Scientist: The target is glycine cleavage system protein H from a Pseudomonadota bacterium. The site is a largely acidic patch of strands and loops around a tryptophan, and the binder is a 94-residue minibinder.

Target: MKEITEYQDGLLWMVEEGDAMLIGITQSALDACGAVGEVESADAGDEYEAGDWIGEIRGKNSTIDIVAPFDLKVVEVNEQVVDQPSQLEDDPTGDAWILRVERATADE

Starting binder: SELREELQEAIRRFRETGDERKLIRDLKPVFFKFGLKEILDFARDHRGDEEAVRRFLERARREERFREGFRSRLMLSILEAVARGRIGEIANLQ

The two are predicted to dock like this:
């Protein structure tokens, strides 16, 4: 059972997938930011704290920062989207994820 | 001091590689953490238009959310270099 959670004022979504979370951009944010020219992501393998910058989507009208919603490790970057940012616009279902992350805890 | 250390580490890596794209990417988390990423983005988008960046900075100085970052002369020097389109000069900053 997959539940989509929106965060960062409805700009981003996240969904559980196994032990990981996928993170992407909402359609309303995509519409507002305009034609996407660049997608950047933190490197896979690194850990971040809640509130850290882990990527961005640069559109014609604005830039949307991807902020870590919790302490996490970046485990995978969607290279197709980074290489060809317009793929975010081509997915009407919103299934085009940008980052796959795993929760990091103090207990490890 | 944490801010200065993180900025100096990004600059040190830039001195070793000469990779301007990597430098800017390394700076984004630091500028975000200390409140000036929006201004860094503006400076990149308006590089070469120093007047536009100066006017933006004048307005931004009055906003509480930017106050901590504006105390860092190093951050401001980086912003000026980006605004001038002279990212390579960042290698010379102390």
């Amino acid at each position: 059972m997959k539940e989509i959670t929106e965060y960062q004022d409805g700009l981003l979504w996240m969904v559980e997938e196994g032990d990981a979370m996928l993170i992407g951009i909402t359609q309303s944010a995509l519409d507002a930011c305009g034609a996407v020219g660049e997608v950047e992501s933190a490197d896979a393998g690194d850990e971040y704290e809640a509130g850290d910058w882990i990527g961005e989507i640069r559109g014609k009208n604005s830039t949307i920062d991807i902020v870590a919603p919790f302490d996490l490790k970046v485990v995978e970057v969607n290279e197709q989207v980074v290489d060809q940012p317009s793929q975010l616009e081509d997915d009407p279902t919103g299934d085009a994820w940008i980052l796959r992350v795993e929760r990091a805890t103090a207990d490890e | 001091s944490e801010l200065r250390e993180e900025l100096q580490e990004a600059i040190r890596r830039f001195r070793e590689t000469g990779d301007e794209r990597k430098l800017i990417r390394d700076l984004k988390p630091v500028f975000f953490k200390f409140g000036l990423k929006e201004i860094l983005d503006f400076a990149r988008d308006h590089r070469g238009d120093e007047e536009a960046v100066r006017r933006f900075l004048e307005r931004a100085r009055r906003e509480e959310r930017f106050r901590e970052g504006f105390r860092s002369r190093l951050m401001l020097s980086i912003l000026e270099a980006v605004a001038r389109g002279r990212i390579g000069e960042i290698a010379n900053l102390q």

Colleague: The binder meets that patch with its second and third helices. All structures and binding effects here are computed predictions, not measurements.

Scientist: In helix 2, binder K28 forms salt bridges with target E40 and E56 and touches W53, while binder F32 rests on target W53, D65 and V67. Is this binder improved by K28Q/F32Y?

Colleague: It appears not; predicted binding worsens greatly, and no reliable complex emerges. Losing lysine's charge may matter, but so may tyrosine's added hydroxyl.

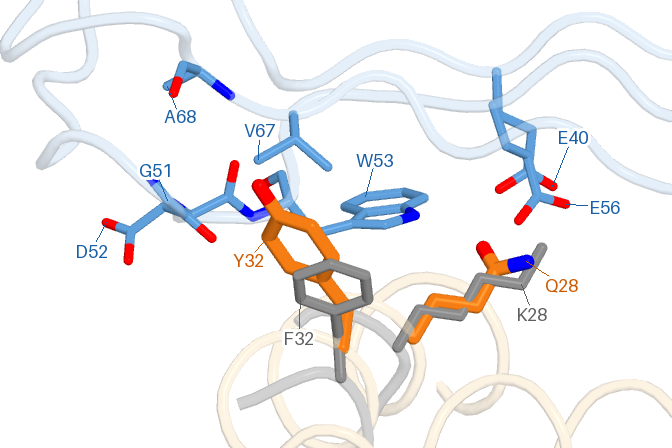
K28Q/F32Y overlaid on the earlier pose, with old side chains gray, new ones orange and target residues, including E40, W53 and E56, blue. Only one of the repeated predictions is pictured each time, with dashes for its possible hydrogen bonds; the text follows the consensus of the predictions, so the two can differ.

Scientist: Binder K37, in helix 3, lies against target W53 and pairs with E56 and D65. Predict the outcome of changing both lysines, K28H/K37R, on complex formation.

Colleague: It is predicted to be strongly disfavoured, with no dependable placement. Histidine is mostly neutral, and arginine's broader tip may fit poorly.

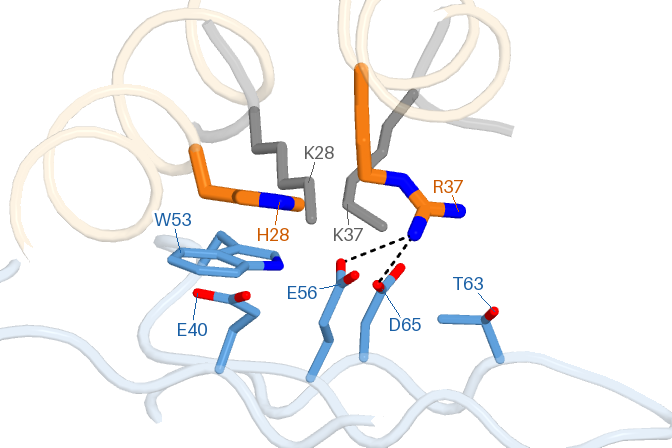
K28H/K37R near target E40, W53, E56 and D65.

Scientist: Binder R44, in helix 3, sits near the like-charged target R58. Does the K37L/R44Y variant hold on more tightly?

Colleague: Seemingly not; its modelled grip loosens sharply and its position is uncertain. Any relief from repulsion is probably outweighed by losing K37's salt bridges.

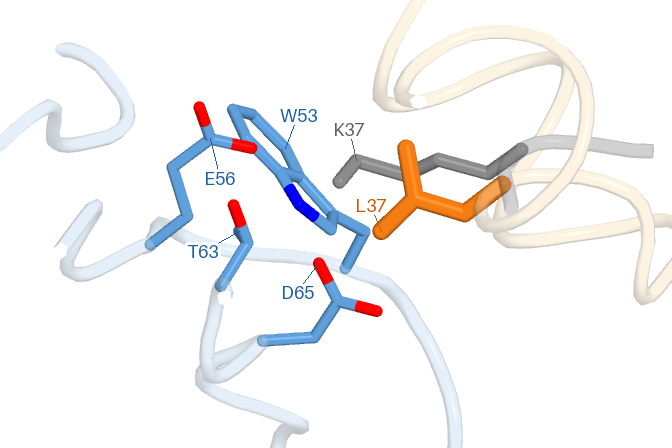
K37L overlaid on the earlier pose, beside target W53, E56 and D65.

Scientist: Binder R25, in helix 2, pairs with target D43 and hydrogen-bonds to the S41 backbone. Binder D45, in helix 3, pairs with target R58. Does R25N/D45E improve the binder?

Colleague: It appears not; predicted binding is far worse. N25 only grazes the target, E45 finds no lasting partner, and the binder shifts. Reach may matter alongside charge.

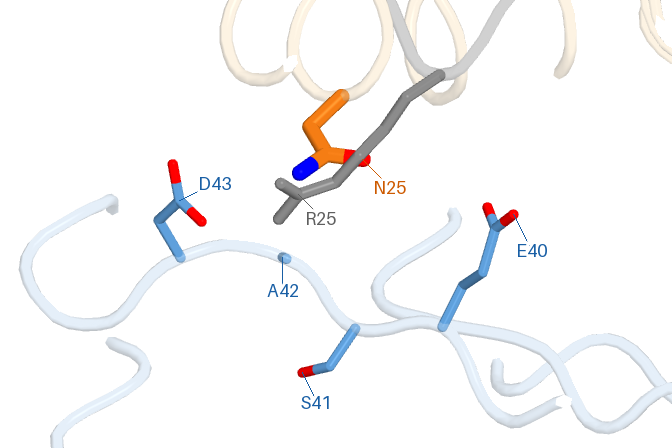
R25N beside target E40, S41 and D43.

Scientist: Binder D41, in helix 3, pairs with target R58 but lies near the acidic E56 and D65. How does R25Y/D41Q affect complex formation?

Colleague: It is predicted to be heavily disfavoured, without a credible arrangement. Both substitutions remove charges used in salt bridges, a plausible cause.

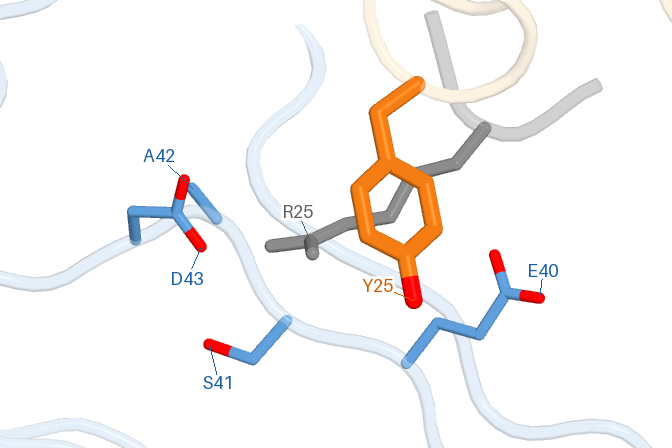
R25Y beside target E40, S41 and D43.

Scientist: Does F32I/D45H, replacing the ring on target W53 and an acid paired with target R58, tighten the hold?

Colleague: Seemingly not; the predicted hold is much looser. With no trustworthy structure, I cannot separate the lost ring from the lost charge.

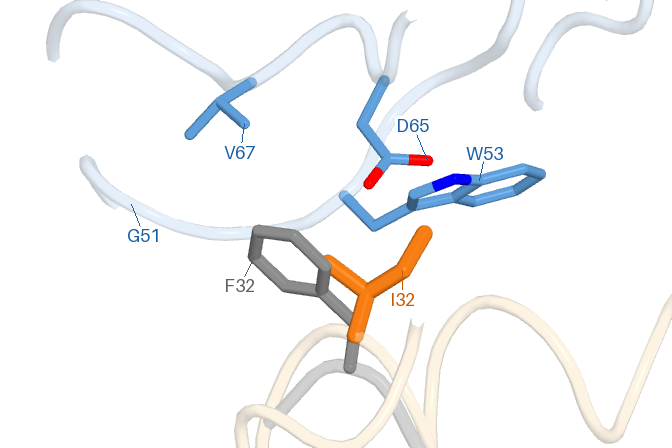
F32I overlaid on the earlier pose, near target W53, D65 and V67.

Scientist: Binder P29, in helix 2, touches target W53, as F32 does. Is the binder improved by P29F/F32H?

Colleague: It appears so; predicted binding improves, making this the incumbent, our best design so far. F29 spans target Y48, D52 and W53, and binder R25 now leans on W53 too. H32 keeps target W53 and V67 but loses D65. The broader contact at 29 probably helps, though neither substitution is isolated.

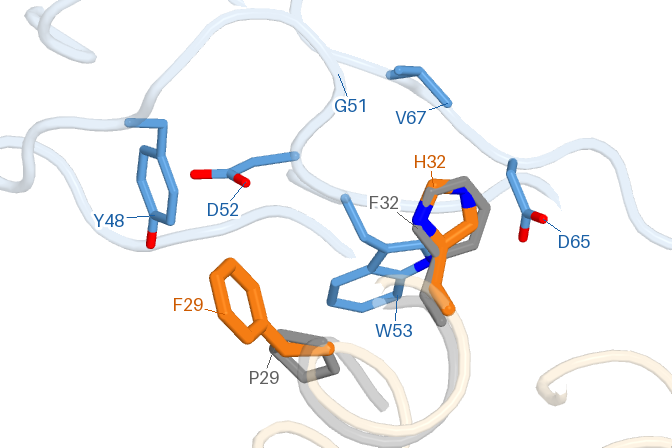
P29F/F32H against target Y48, D52, W53 and V67.

Scientist: Binder K28 still pairs with target E40 and E56. Predict the outcome of K28N/F29L, which also replaces the new ring.

Colleague: Complex formation is predicted to be strongly disfavoured. N28 hydrogen-bonds to target E40 and touches W53 but loses E56, while L29 loses target D52. New salt bridges from binder R44 to target E38 and E40 apparently cannot compensate.

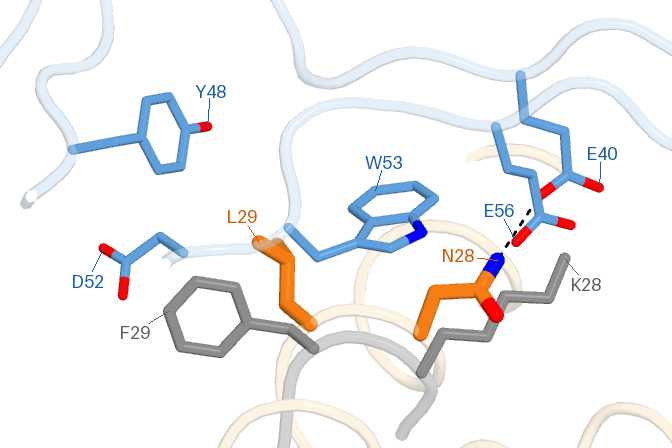
K28N/F29L near target E40, Y48, W53 and E56.

Scientist: In the incumbent, R25 pairs with target E40 and D43 and touches W53, and H32 meets target W53 and V67. Does R25K/H32F hold on more tightly?

Colleague: Seemingly yes; the predicted grip tightens, and this becomes the incumbent. K25 lies along target E40 and S41, hydrogen-bonds to the S41 backbone and pairs with D43. F32 regains target D65. Either a better-fitting cation or the more hydrophobic ring could be responsible.

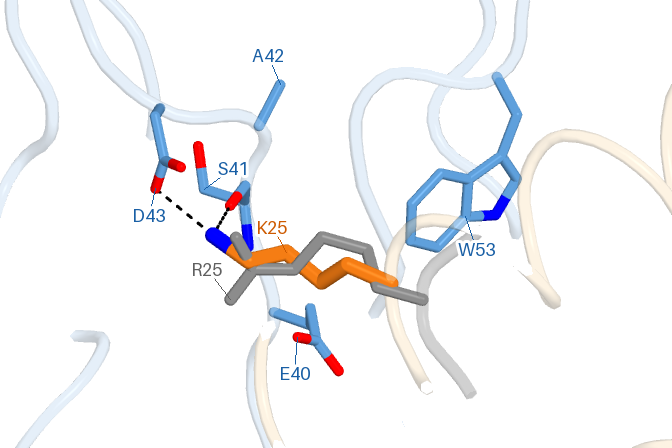
R25K beside target E40, S41, D43 and W53.

Scientist: Binder K22, in helix 2, also pairs with target D43, and F29 still spans target Y48, D52 and W53. Is K22S/F29M an improvement?

Colleague: It appears not; computed binding worsens. S22 has no stable contact, and M29 keeps target Y48 and W53 but misses D52. Both losses may contribute.

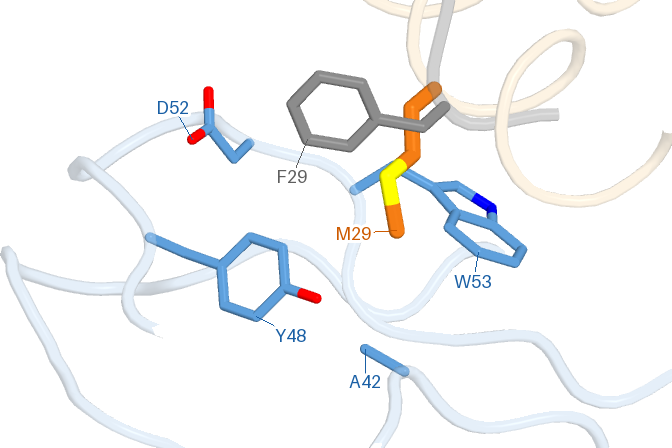
F29M near target Y48, D52 and W53.

Scientist: What does F29I/D45E do to complex formation, changing that same ring and a partner of target R58?

Colleague: It is predicted to be greatly disfavoured. I29 reaches only target W53, and neither E45 nor binder D41 pairs with target R58. Glutamate again fails to stand in for aspartate, perhaps because of its length.

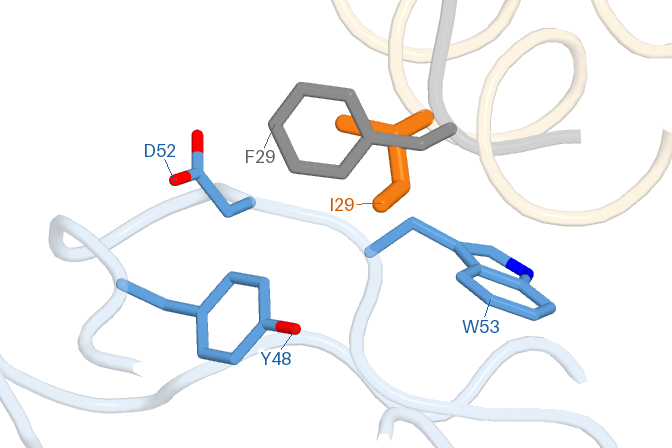
F29I near target Y48, D52 and W53.

Scientist: Binder R21, in helix 2, just brushes target E40, while F32 covers target W53, D65 and V67. Does R21N/F32I grip more tightly?

Colleague: Seemingly not; the modelled grip is far weaker, with no settled placement. Since R21 makes so little contact, I suspect branched isoleucine replaces the flat ring poorly.

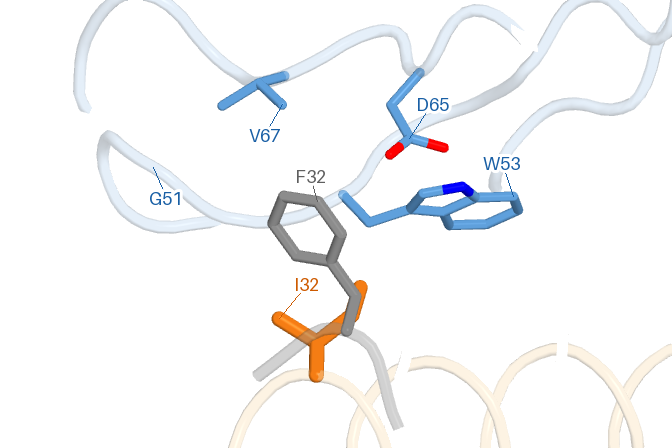
F32I near target W53, D65 and V67.

Scientist: Is the binder improved by K25R/F29A, replacing the lysine at target E40, S41 and D43 and the ring beside target Y48?

Colleague: It appears not; predicted binding worsens. R25 keeps target S41 and D43 but loses E40, and A29 touches only target W53. Reduced packing is a likely reason.

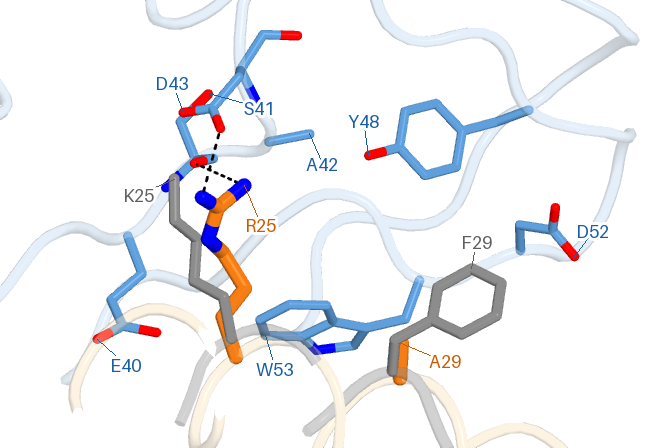
K25R/F29A near target S41, D43, Y48 and W53.

Scientist: Binder K28 and K37 both touch target W53 and pair with E56. Predict the outcome of K28Y/K37Y.

Colleague: Complex formation is predicted to be strongly disfavoured, and no convincing geometry emerges. Neutral, bulky rings presumably cannot replace cations among these acids.

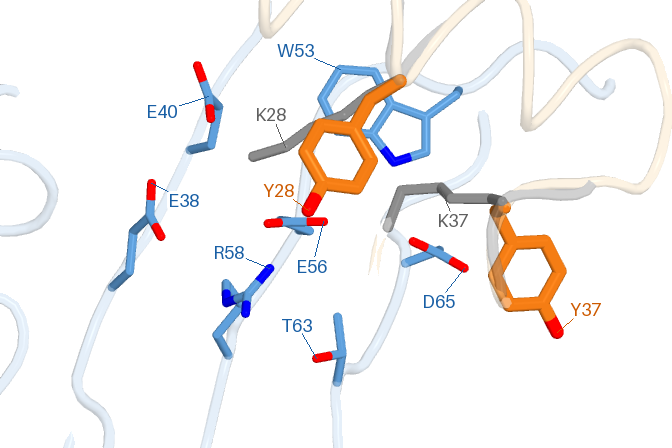
K28Y/K37Y overlaid on the earlier pose, near target E40, W53, E56 and D65.

Scientist: Does K25H/F32P hold tighter, changing a partner of target D43 and the ring over target V67?

Colleague: Seemingly not; the expected hold is far looser, and the binding mode is unresolved. Proline may distort helix 2, while histidine largely gives up the charge.

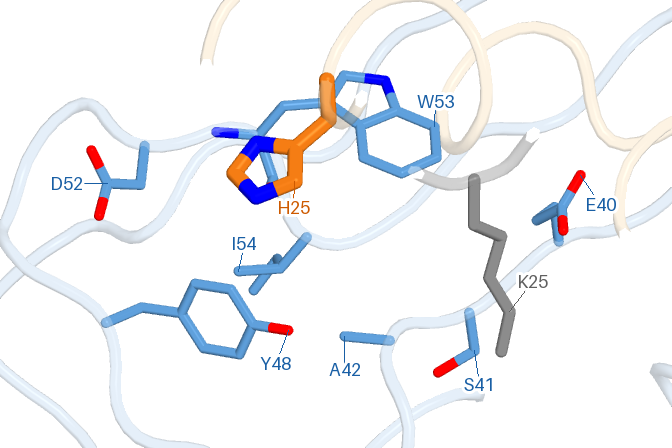
K25H overlaid on the earlier pose, near target E40, S41 and W53.

Scientist: Binder K22 and K25 share target D43. Does K22N/K25H improve things?

Colleague: It appears not; predicted binding falls steeply, with no reliable placement. Target D43 probably loses its positive partners.

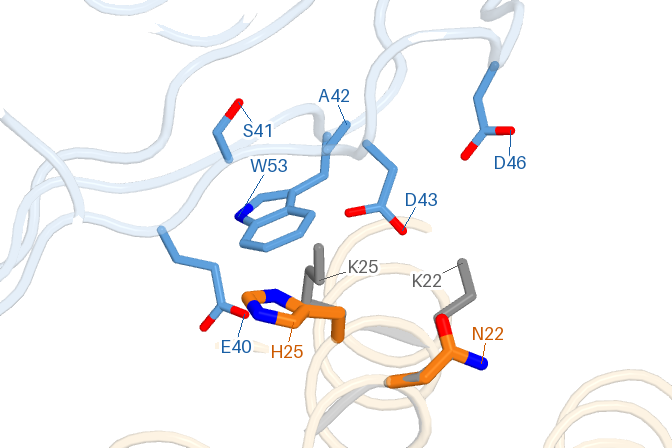
K22N/K25H overlaid on the earlier pose, near target E40, S41 and D43.

Scientist: Binder F29 and F32 both rest against target W53. How does F29Y/F32L affect complex formation?

Colleague: It is predicted to be heavily disfavoured, and there are no dependable contacts to explain why. The added hydroxyl at 29 or the missing ring at 32 could be responsible.

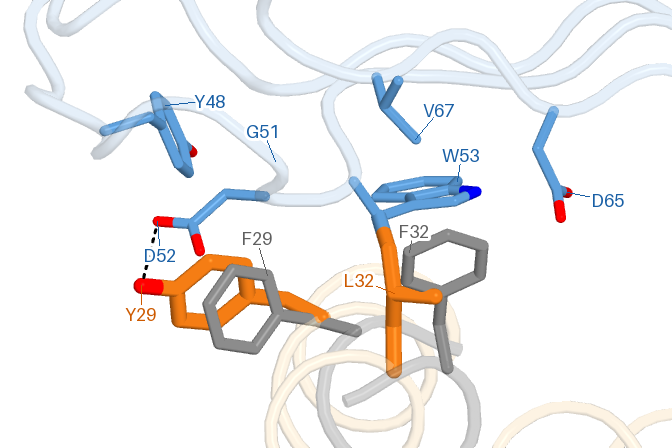
F29Y/F32L near target Y48, D52, W53 and V67.

Scientist: Does K28Y/K37R, replacing the lysines facing target E40, E56 and D65, hold on more tightly?

Colleague: Seemingly not; its computed grip loosens greatly. Y28 touches only target W53, and R37 keeps only target D65. Binder K25 also loses its packing against target E40, and F29 against target W53. Leaving target E56 without these salt bridges is probably costly.

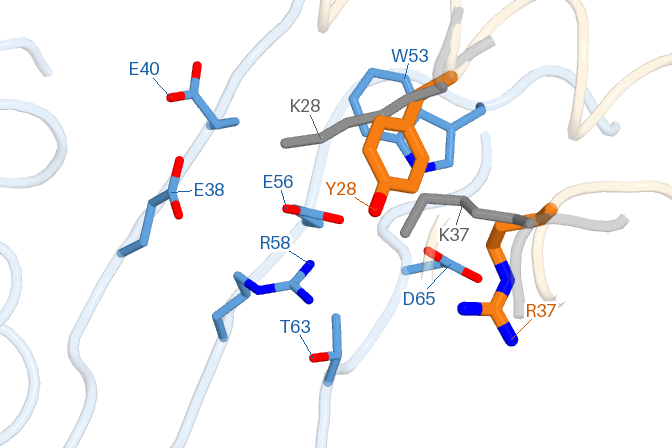
K28Y/K37R near target E40, W53, E56 and D65.

Scientist: Which design is best overall?

Colleague: The incumbent, which carries R25K/P29F relative to the start, with F32 restored. It is predicted to bind far better than the starting design, and its interface is modelled with confidence.

Final binder: SELREELQEAIRRFRETGDERKLIKDLKFVFFKFGLKEILDFARDHRGDEEAVRRFLERARREERFREGFRSRLMLSILEAVARGRIGEIANLQ

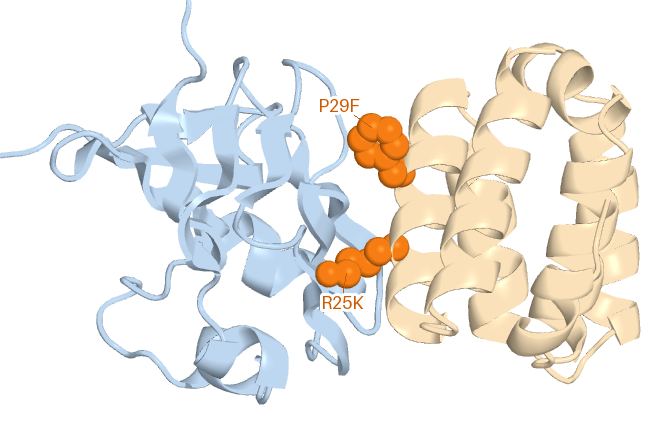
The whole final complex, with the target pale blue, the binder pale orange and the changed side chains, K25 and F29, as orange spheres.

Scientist: What does this target want from a binder?

Colleague: The predictions favour an aromatic centre bordered by positive charge. Phenylalanines at binder positions 29 and 32 meet target W53, the first extending to Y48 and D52, the second to D65 and V67. Binder lysines serve the target's acids: K22 and K25 at D43, K28 at E40 and E56, and K37 at E56 and D65. Binder aspartates D41 and D45 complement target R58.

Because the substitutions come in pairs, individual preferences remain inferences. Still, the predictions argue against neutralising those lysines, trading the phenylalanines for non-aromatic side chains, or disturbing the aspartates that face target R58.